# Shaping an antibody interface on a DNA polymerase V subunit

Target sequence: MEEALKRRVLDIALPFVNTSIPAGFPTPALDYQEEEIDLSRILQPNPNSSFIIKVKGDSMTDANIPDGCMAVVDRSIRPGTGDIIVAALNGEYTVKRLVKAGRSWVLHPENAFYKPIVITEDCDFQVWGVVTAVIVDMRK

Starting antibody Fv: VH: EVQLVQSGAEVKKPGASVKVSCKASGFTFTSGHIHWVRQRPGQGLEWIGWIDTGKGRTMFDPKFQGKARITVDASISTAYLELSRLRSDDTAVYYCSRNLLLYWGQGTLVTVSS VL: AVVMTQTPLSLPVTLGQPASISCKSSQSLLLGNDVYDLNWFQQRPGQSPKRLIYLNTVRDSGVPDRFSGSGSGTDFTLKISRVEAEDLGVYYCWQTYDPVRTFGQGTKLEIK

Predicted complex (target, then binder):
Amino acid sequence: MEEALKRRVLDIALPFVNTSIPAGFPTPALDYQEEEIDLSRILQPNPNSSFIIKVKGDSMTDANIPDGCMAVVDRSIRPGTGDIIVAALNGEYTVKRLVKAGRSWVLHPENAFYKPIVITEDCDFQVWGVVTAVIVDMRK
Amino acid sequence: EVQLVQSGAEVKKPGASVKVSCKASGFTFTSGHIHWVRQRPGQGLEWIGWIDTGKGRTMFDPKFQGKARITVDASISTAYLELSRLRSDDTAVYYCSRNLLLYWGQGTLVTVSS
Amino acid sequence: AVVMTQTPLSLPVTLGQPASISCKSSQSLLLGNDVYDLNWFQQRPGQSPKRLIYLNTVRDSGVPDRFSGSGSGTDFTLKISRVEAEDLGVYYCWQTYDPVRTFGQGTKLEIK
Repeated sequence: MEEALKRRVLDIALPFVNTSIPAGFPTPALDYQEEEIDLSRILQPNPNSSFIIKVKGDSMTDANIPDGCMAVVDRSIRPGTGDIIVAALNGEYTVKRLVKAGRSWVLHPENAFYKPIVITEDCDFQVWGVVTAVIVDMRK
Repeated sequence: EVQLVQSGAEVKKPGASVKVSCKASGFTFTSGHIHWVRQRPGQGLEWIGWIDTGKGRTMFDPKFQGKARITVDASISTAYLELSRLRSDDTAVYYCSRNLLLYWGQGTLVTVSS
Repeated sequence: AVVMTQTPLSLPVTLGQPASISCKSSQSLLLGNDVYDLNWFQQRPGQSPKRLIYLNTVRDSGVPDRFSGSGSGTDFTLKISRVEAEDLGVYYCWQTYDPVRTFGQGTKLEIK
């Protein structure tokens, strides 16, 4: 039996302000209303294939993924260029942006201090899943 | 969205100092790098250096070492470039930038003249 | 420090025709396989620079596919397959392999 088979999406409805303010022509926000948004469905639209990890390290900080945040990871998404992924590389897990450069796949950090890692034939590389959301606790 | 808004133009005399600000808006100011780039009139781009906004570590092109100082004030999400002992050939537009120069400020003209 | 040398420094062009800009590094920028840690920037008159290409061959989002980067060893090329008026300006290569980043001198693309 699948681990998420009996799980129900938690029903966390929050007020949502859907406001758009055009430059130079402010429109009153009278056409928006106090909508509700289901936070659980936004964070984990595929709960049967999604899980949360805690991010360690600072290699993705320019992508707003700081050390100590949580990342929602979806195993069912086929990874492509531009996706932020969780992968095992030579026995260690890493969070990087996956980039197709010519014929090669590259694990691209989002931090100028770190160099990109080119995936060669000698690498033991396995994608665990695609990062679909990040949760940063602003109050510490 | 990431935005970098720089302080206004400056006019300075030789020997003075200047401090250019770069106010970031976006999520986590303390989780990235801010770069500074110089462009003298009619000339190309010169990378000055960067600061890790969280840890305060810096890296400089050697020709700016001792000339430039890069600092941050995380409480107001602002990075600074300070140039000392200004000369007329320090007249330039100074840019701040983020994410390996993907995002750029509007530039700050610093004019050094007697 | 890694020296980046661009040629030509000025490139007169005809709209609708291809253009090619060369950049040579004083040392290898190879990250592995055929992937190089080289970037290309465009600066239109009166504007801040804009990154076009990173990892030598990867276009940033929103960059038209008429721009392409190529090269191997220490020789790199930015190509524009059909020059449009909005492409006029100065183009820079920038290496990020070495911790001390360095730009090329720039190549001005201007109407013949």

The target is the autoproteolytic subunit of translesion error-prone DNA polymerase V from Bacteroidota, or possibly one domain of it. Binder residues are labelled HC (heavy chain) or LC (light chain) and numbered sequentially along each chain; unlabelled residues belong to the target.

HC initially faces the loop residues D58, T61, D62, A112 and F113. LC covers a strand surface formed by V99, A101, V106 and H108, along with nearby P116 and V118.

All structures and outcomes here are computed, with no experimental confirmation. Each candidate is compared with the working design, the best so far.

## Light-chain loops at the strands and P116

LC L31, in CDR-L1, rests against P116. Judge the LC L31->M variant: does binding to the target drop?

Prediction: yes, it drops. Methionine reaches K115 as well as P116, but its flexible chain may fit less snugly than branched leucine.

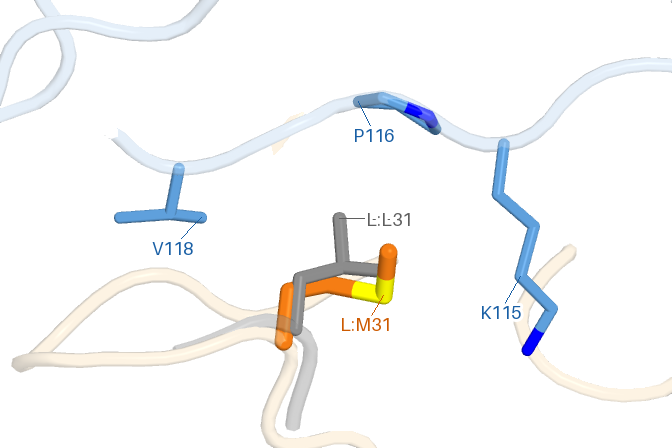
LC L31->M near K115, P116 and V118, with the old side chain gray, the new one orange and target residues blue. Here and below, any dashes link polar atoms that lie close in one sampled model; some don't hold up in repeat predictions, and the text doesn't count them.

LC L31->G removes the side chain that meets P116. Does it reduce the binder's affinity for the target?

Prediction: yes, affinity seems to decrease sharply. No reliable pose emerges. Glycine probably gives up nonpolar contact while loosening the loop.

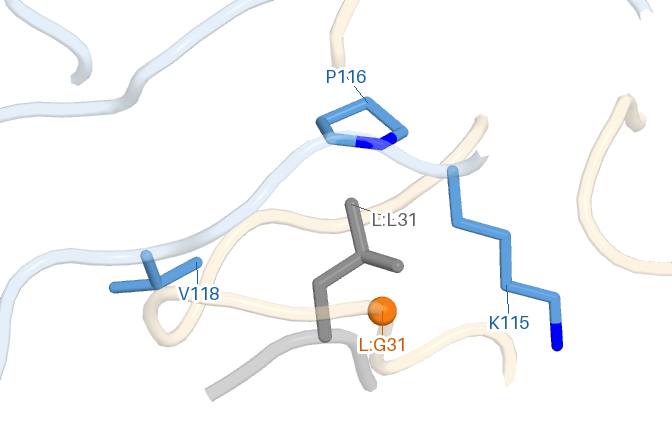
LC L31->G laid onto the earlier pose, near K115, P116 and V118.

LC L55, in CDR-L2, nestles among A101, V106, H108 and P116. Does LC L55->R improve binding, or is it a liability?

Prediction: it's a severe liability. The complex cannot be modelled with confidence, plausibly because a long, charged side chain suits this largely nonpolar patch poorly.

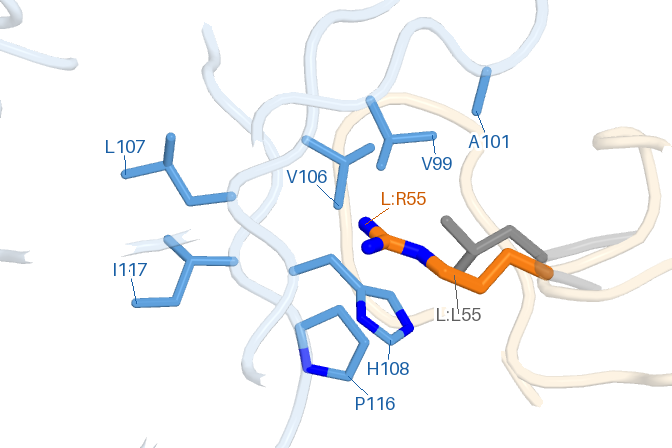
LC L55->R laid onto the earlier pose, near A101, V106, H108 and P116.

Return to LC L31 and its contact with P116. Good or bad for binding: LC L31->P?

Prediction: very bad. The binder's placement becomes uncertain. Proline restricts the backbone and lacks leucine's reach, so it may distort the loop.

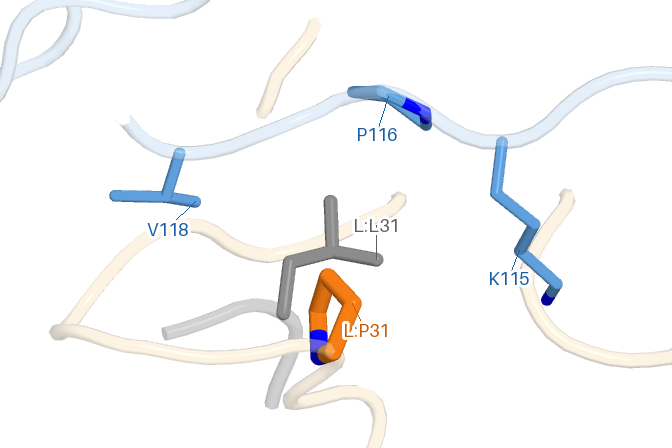
LC L31->P near K115, P116 and V118.

LC L31->I puts an isomer of leucine against P116. Judge this variant: does binding drop?

Prediction: yes, it drops. Isoleucine keeps P116 and adds V118, so the contacts do not explain the loss. With all four replacements faring worse, leucine's particular shape seems to matter.

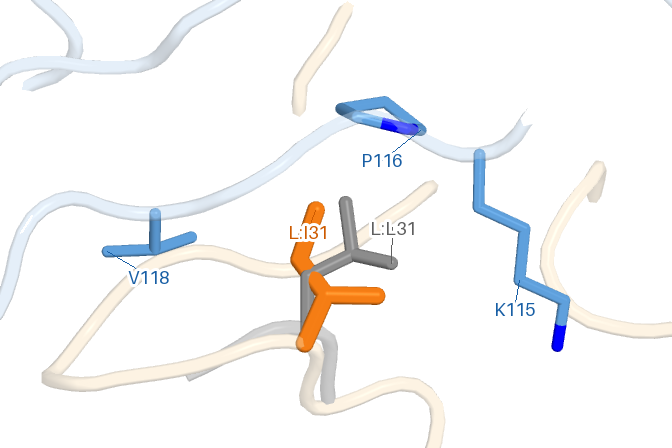
LC L31->I near K115, P116 and V118.

LC V58, in CDR-L2, lies against V99 and A101. Does LC V58->F reduce affinity?

Prediction: yes, affinity seems to fall steeply. There is no dependable pose to inspect, but the ring may be too large for the space valine fills. The starting sequence remains the working design.

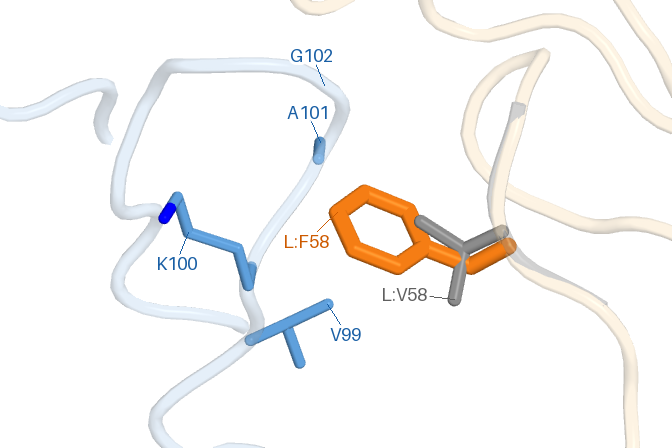
LC V58->F laid onto the earlier pose, near V99, K100, A101 and G102.

## Heavy-chain loops around D62 and N64

HC N99, in CDR-H3, sits against D62. Does HC N99->D improve binding, or is it a liability?

Prediction: neither; it's about neutral. Aspartate brings a like charge close to D62, while the HC T28 backbone gains a hydrogen bond to N64. These effects may offset each other.

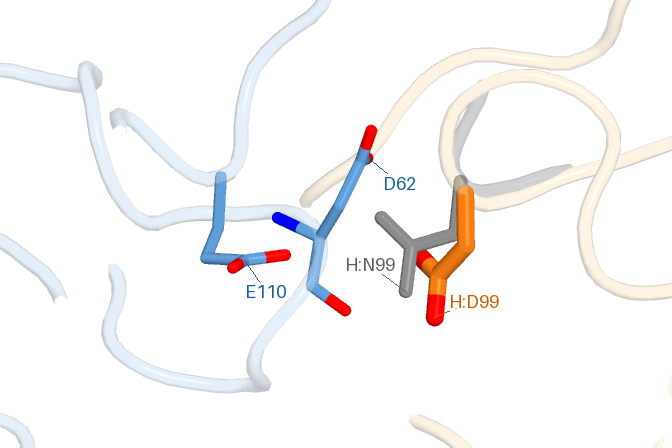
HC N99->D near D62 and E110.

HC N99->T puts a shorter polar residue in asparagine's place beside D62. Good or bad for binding?

Prediction: neither good nor bad. Threonine only grazes D62 and E110, while HC H33 picks up contact with N111. Close packing by asparagine appears dispensable, though neither replacement is kept.

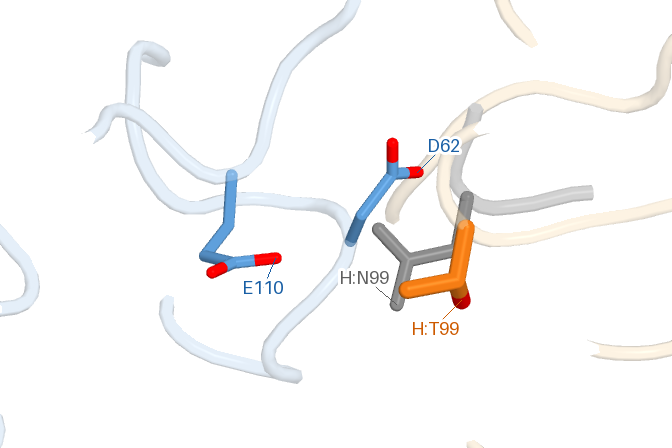
HC N99->T near D62 and E110.

HC T28, in CDR-H1, just brushes N64. Judge the HC T28->I variant: does binding drop?

Prediction: no, it climbs. The backbone now hydrogen-bonds to N64, and isoleucine meets N64, P66 and V136. The larger nonpolar side chain probably covers surface that threonine leaves exposed. This candidate becomes the working design.

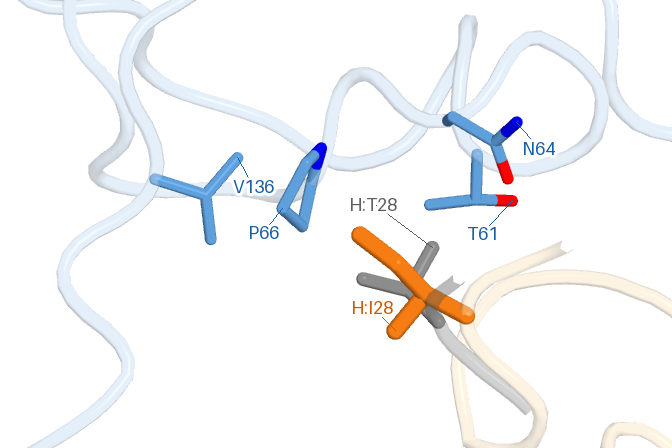
HC T28->I near T61, N64, P66 and V136.

## Around A112, F113 and the adjoining strand

LC P99, in CDR-L3, has no consistent contact with the target. Does LC P99->Q reduce affinity?

Prediction: no, affinity seems to increase. Glutamine hydrogen-bonds to the F113 backbone, a bond that proline cannot donate and a likely source of the gain. The replacement joins HC T28->I in the working design.

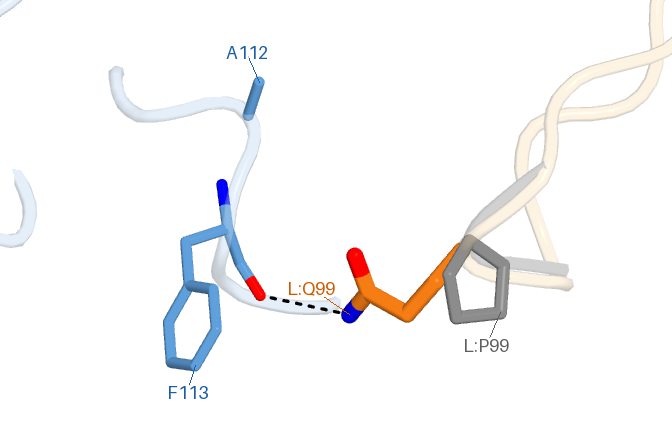
LC P99->Q near A112 and F113.

LC L55 now touches V99, A101, V106, H108 and P116. Does LC L55->F improve binding, or is it a liability?

Prediction: it's a liability. Phenylalanine meets the same residues, so the cause is not evident from contacts. Its rigid, flat ring may match the patch less well than leucine does.

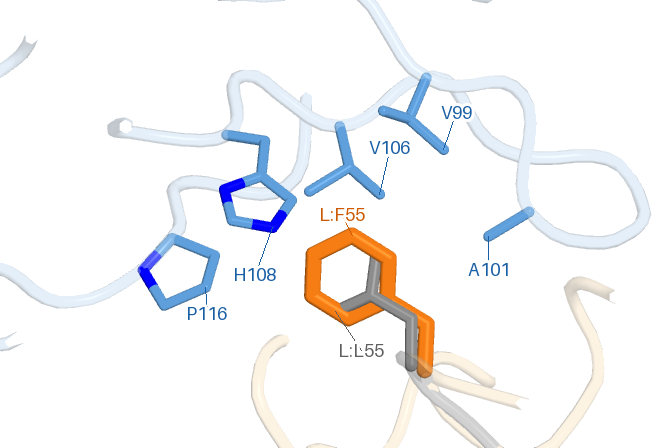
LC L55->F near V99, A101, V106, H108 and P116.

HC L100, in CDR-H3, leans on A112. Good or bad for binding: HC L100->D?

Prediction: good. Aspartate itself makes only glancing contact with D62 and A112, and a hydrogen bond from HC N99 to E110 is lost. However, LC L31 gains packing against K115, LC Q99 against F113 and LC R101 against A112. The benefit may be indirect, with LC settling closer to the target. This replacement is also carried forward.

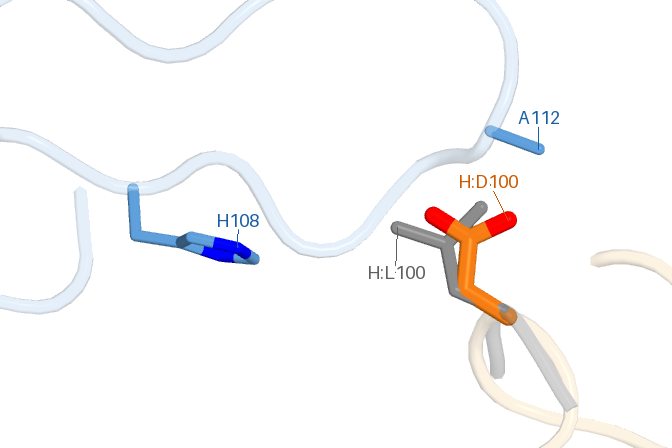
HC L100->D near H108 and A112.

## Along the rim of the site

HC S31, in CDR-H1, touches T61 and hydrogen-bonds to its backbone. Judge the HC S31->Y variant: does binding drop?

Prediction: yes, it drops. Tyrosine spreads over T61, N64 and P66 but loses the hydrogen bond. HC I28 stops packing against N64 and V136, and LC L31 leaves K115. The ring probably crowds out useful contacts.

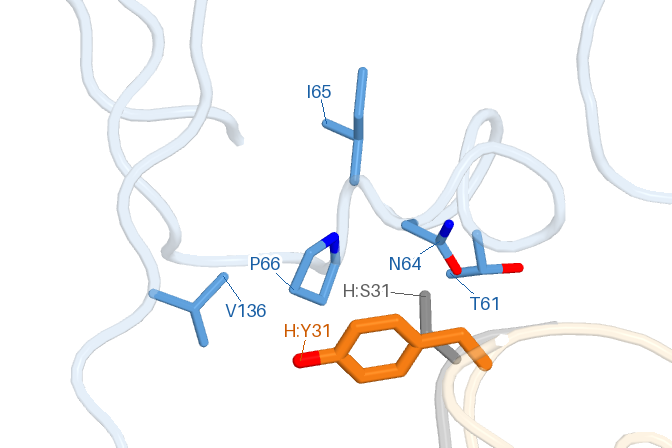
HC S31->Y near T61, N64, P66 and V136.

LC N33, in CDR-L1, touches V118 and hydrogen-bonds to S104 and the I119 backbone. Does LC N33->G reduce affinity?

Prediction: no, affinity seems steady. Glycine merely skims S104 and V118, but other residues may compensate. LC D34 gains hydrogen bonds to S104 and the R103 backbone, and LC T57 gains one to the G102 backbone. The working design keeps asparagine.

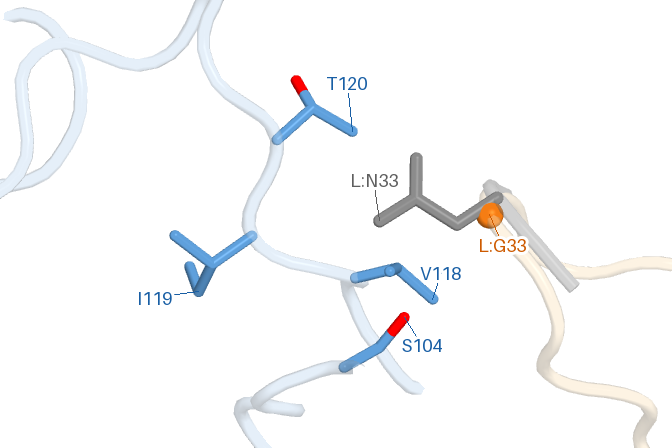
LC N33->G near S104, V118, I119 and T120.

HC N99 still sits against D62. Does HC N99->L improve binding, or is it a liability?

Prediction: it's a liability. Leucine retains the D62 contact, but HC I28 loses V136 and LC R101 no longer packs against A112. Since aspartate and threonine are tolerated in an earlier working design, this acidic neighbourhood may prefer a small polar residue.

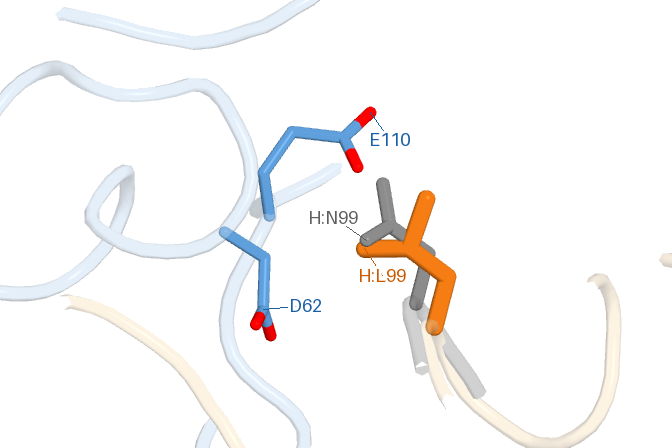
HC N99->L near D62 and E110.

LC N33->Q lengthens the amide that meets S104, V118 and the I119 backbone. Good or bad for binding?

Prediction: neither good nor bad. Glutamine keeps S104 and V118 and reaches T120, but loses the I119 bond. LC D34 again bonds to S104 and the R103 backbone, suggesting that this loop has alternative ways to attach. The replacement is not kept.

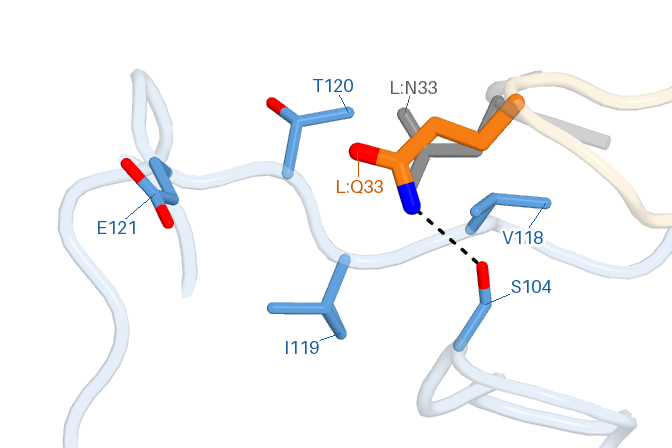
LC N33->Q near S104, V118, I119 and T120.

HC I28 currently touches N64 and V136, and its backbone hydrogen-bonds to N64. Judge the HC I28->L variant: does binding drop?

Prediction: no, it holds steady. Leucine preserves both interactions with N64 and trades V136 for P66 and M138. Either aliphatic shape seems to serve, and isoleucine stays.

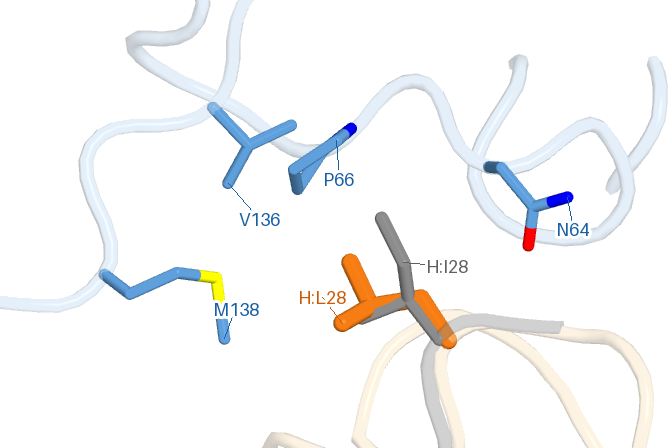
HC I28->L near N64, P66, V136 and M138.

## The interface as a whole

The best design combines HC T28->I, LC P99->Q and HC L100->D. It is predicted to bind far better than the start, with a confidently modelled interface.

Final sequence: VH: EVQLVQSGAEVKKPGASVKVSCKASGFIFTSGHIHWVRQRPGQGLEWIGWIDTGKGRTMFDPKFQGKARITVDASISTAYLELSRLRSDDTAVYYCSRNDLLYWGQGTLVTVSS VL: AVVMTQTPLSLPVTLGQPASISCKSSQSLLLGNDVYDLNWFQQRPGQSPKRLIYLNTVRDSGVPDRFSGSGSGTDFTLKISRVEAEDLGVYYCWQTYDQVRTFGQGTKLEIK

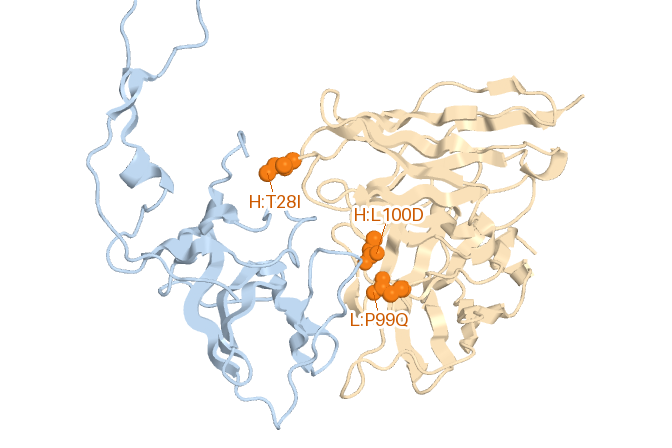
The final complex, with the target pale blue, the binder pale orange and side chains that differ from the start shown as orange spheres.

On the strand surface and P116, the predictions favor closely fitting aliphatic side chains: leucine at LC 31 and LC 55, and valine at LC 58. Near N64 and V136, they favor isoleucine or leucine at HC 28.

The A112 and F113 backbone takes hydrogen bonds from LC R101 and LC Q99. Aspartate is preferred to leucine at HC 100, apparently indirectly. Around T61 and D62, the models favor serine at HC 31 and a small polar residue at HC 99, while LC 33 is more forgiving. Salt bridges from HC K55 to D58 and HC R98 to D62 appear in both the starting and final models, as does HC W50 against F113, but no candidate tests them.

The predictions argue against aromatic rings at LC 55, LC 58 and HC 31, arginine at LC 55, leucine at HC 99 and, especially, glycine or proline at LC 31. Touching more target residues is not enough: fit and the effect on neighbouring contacts seem to matter more.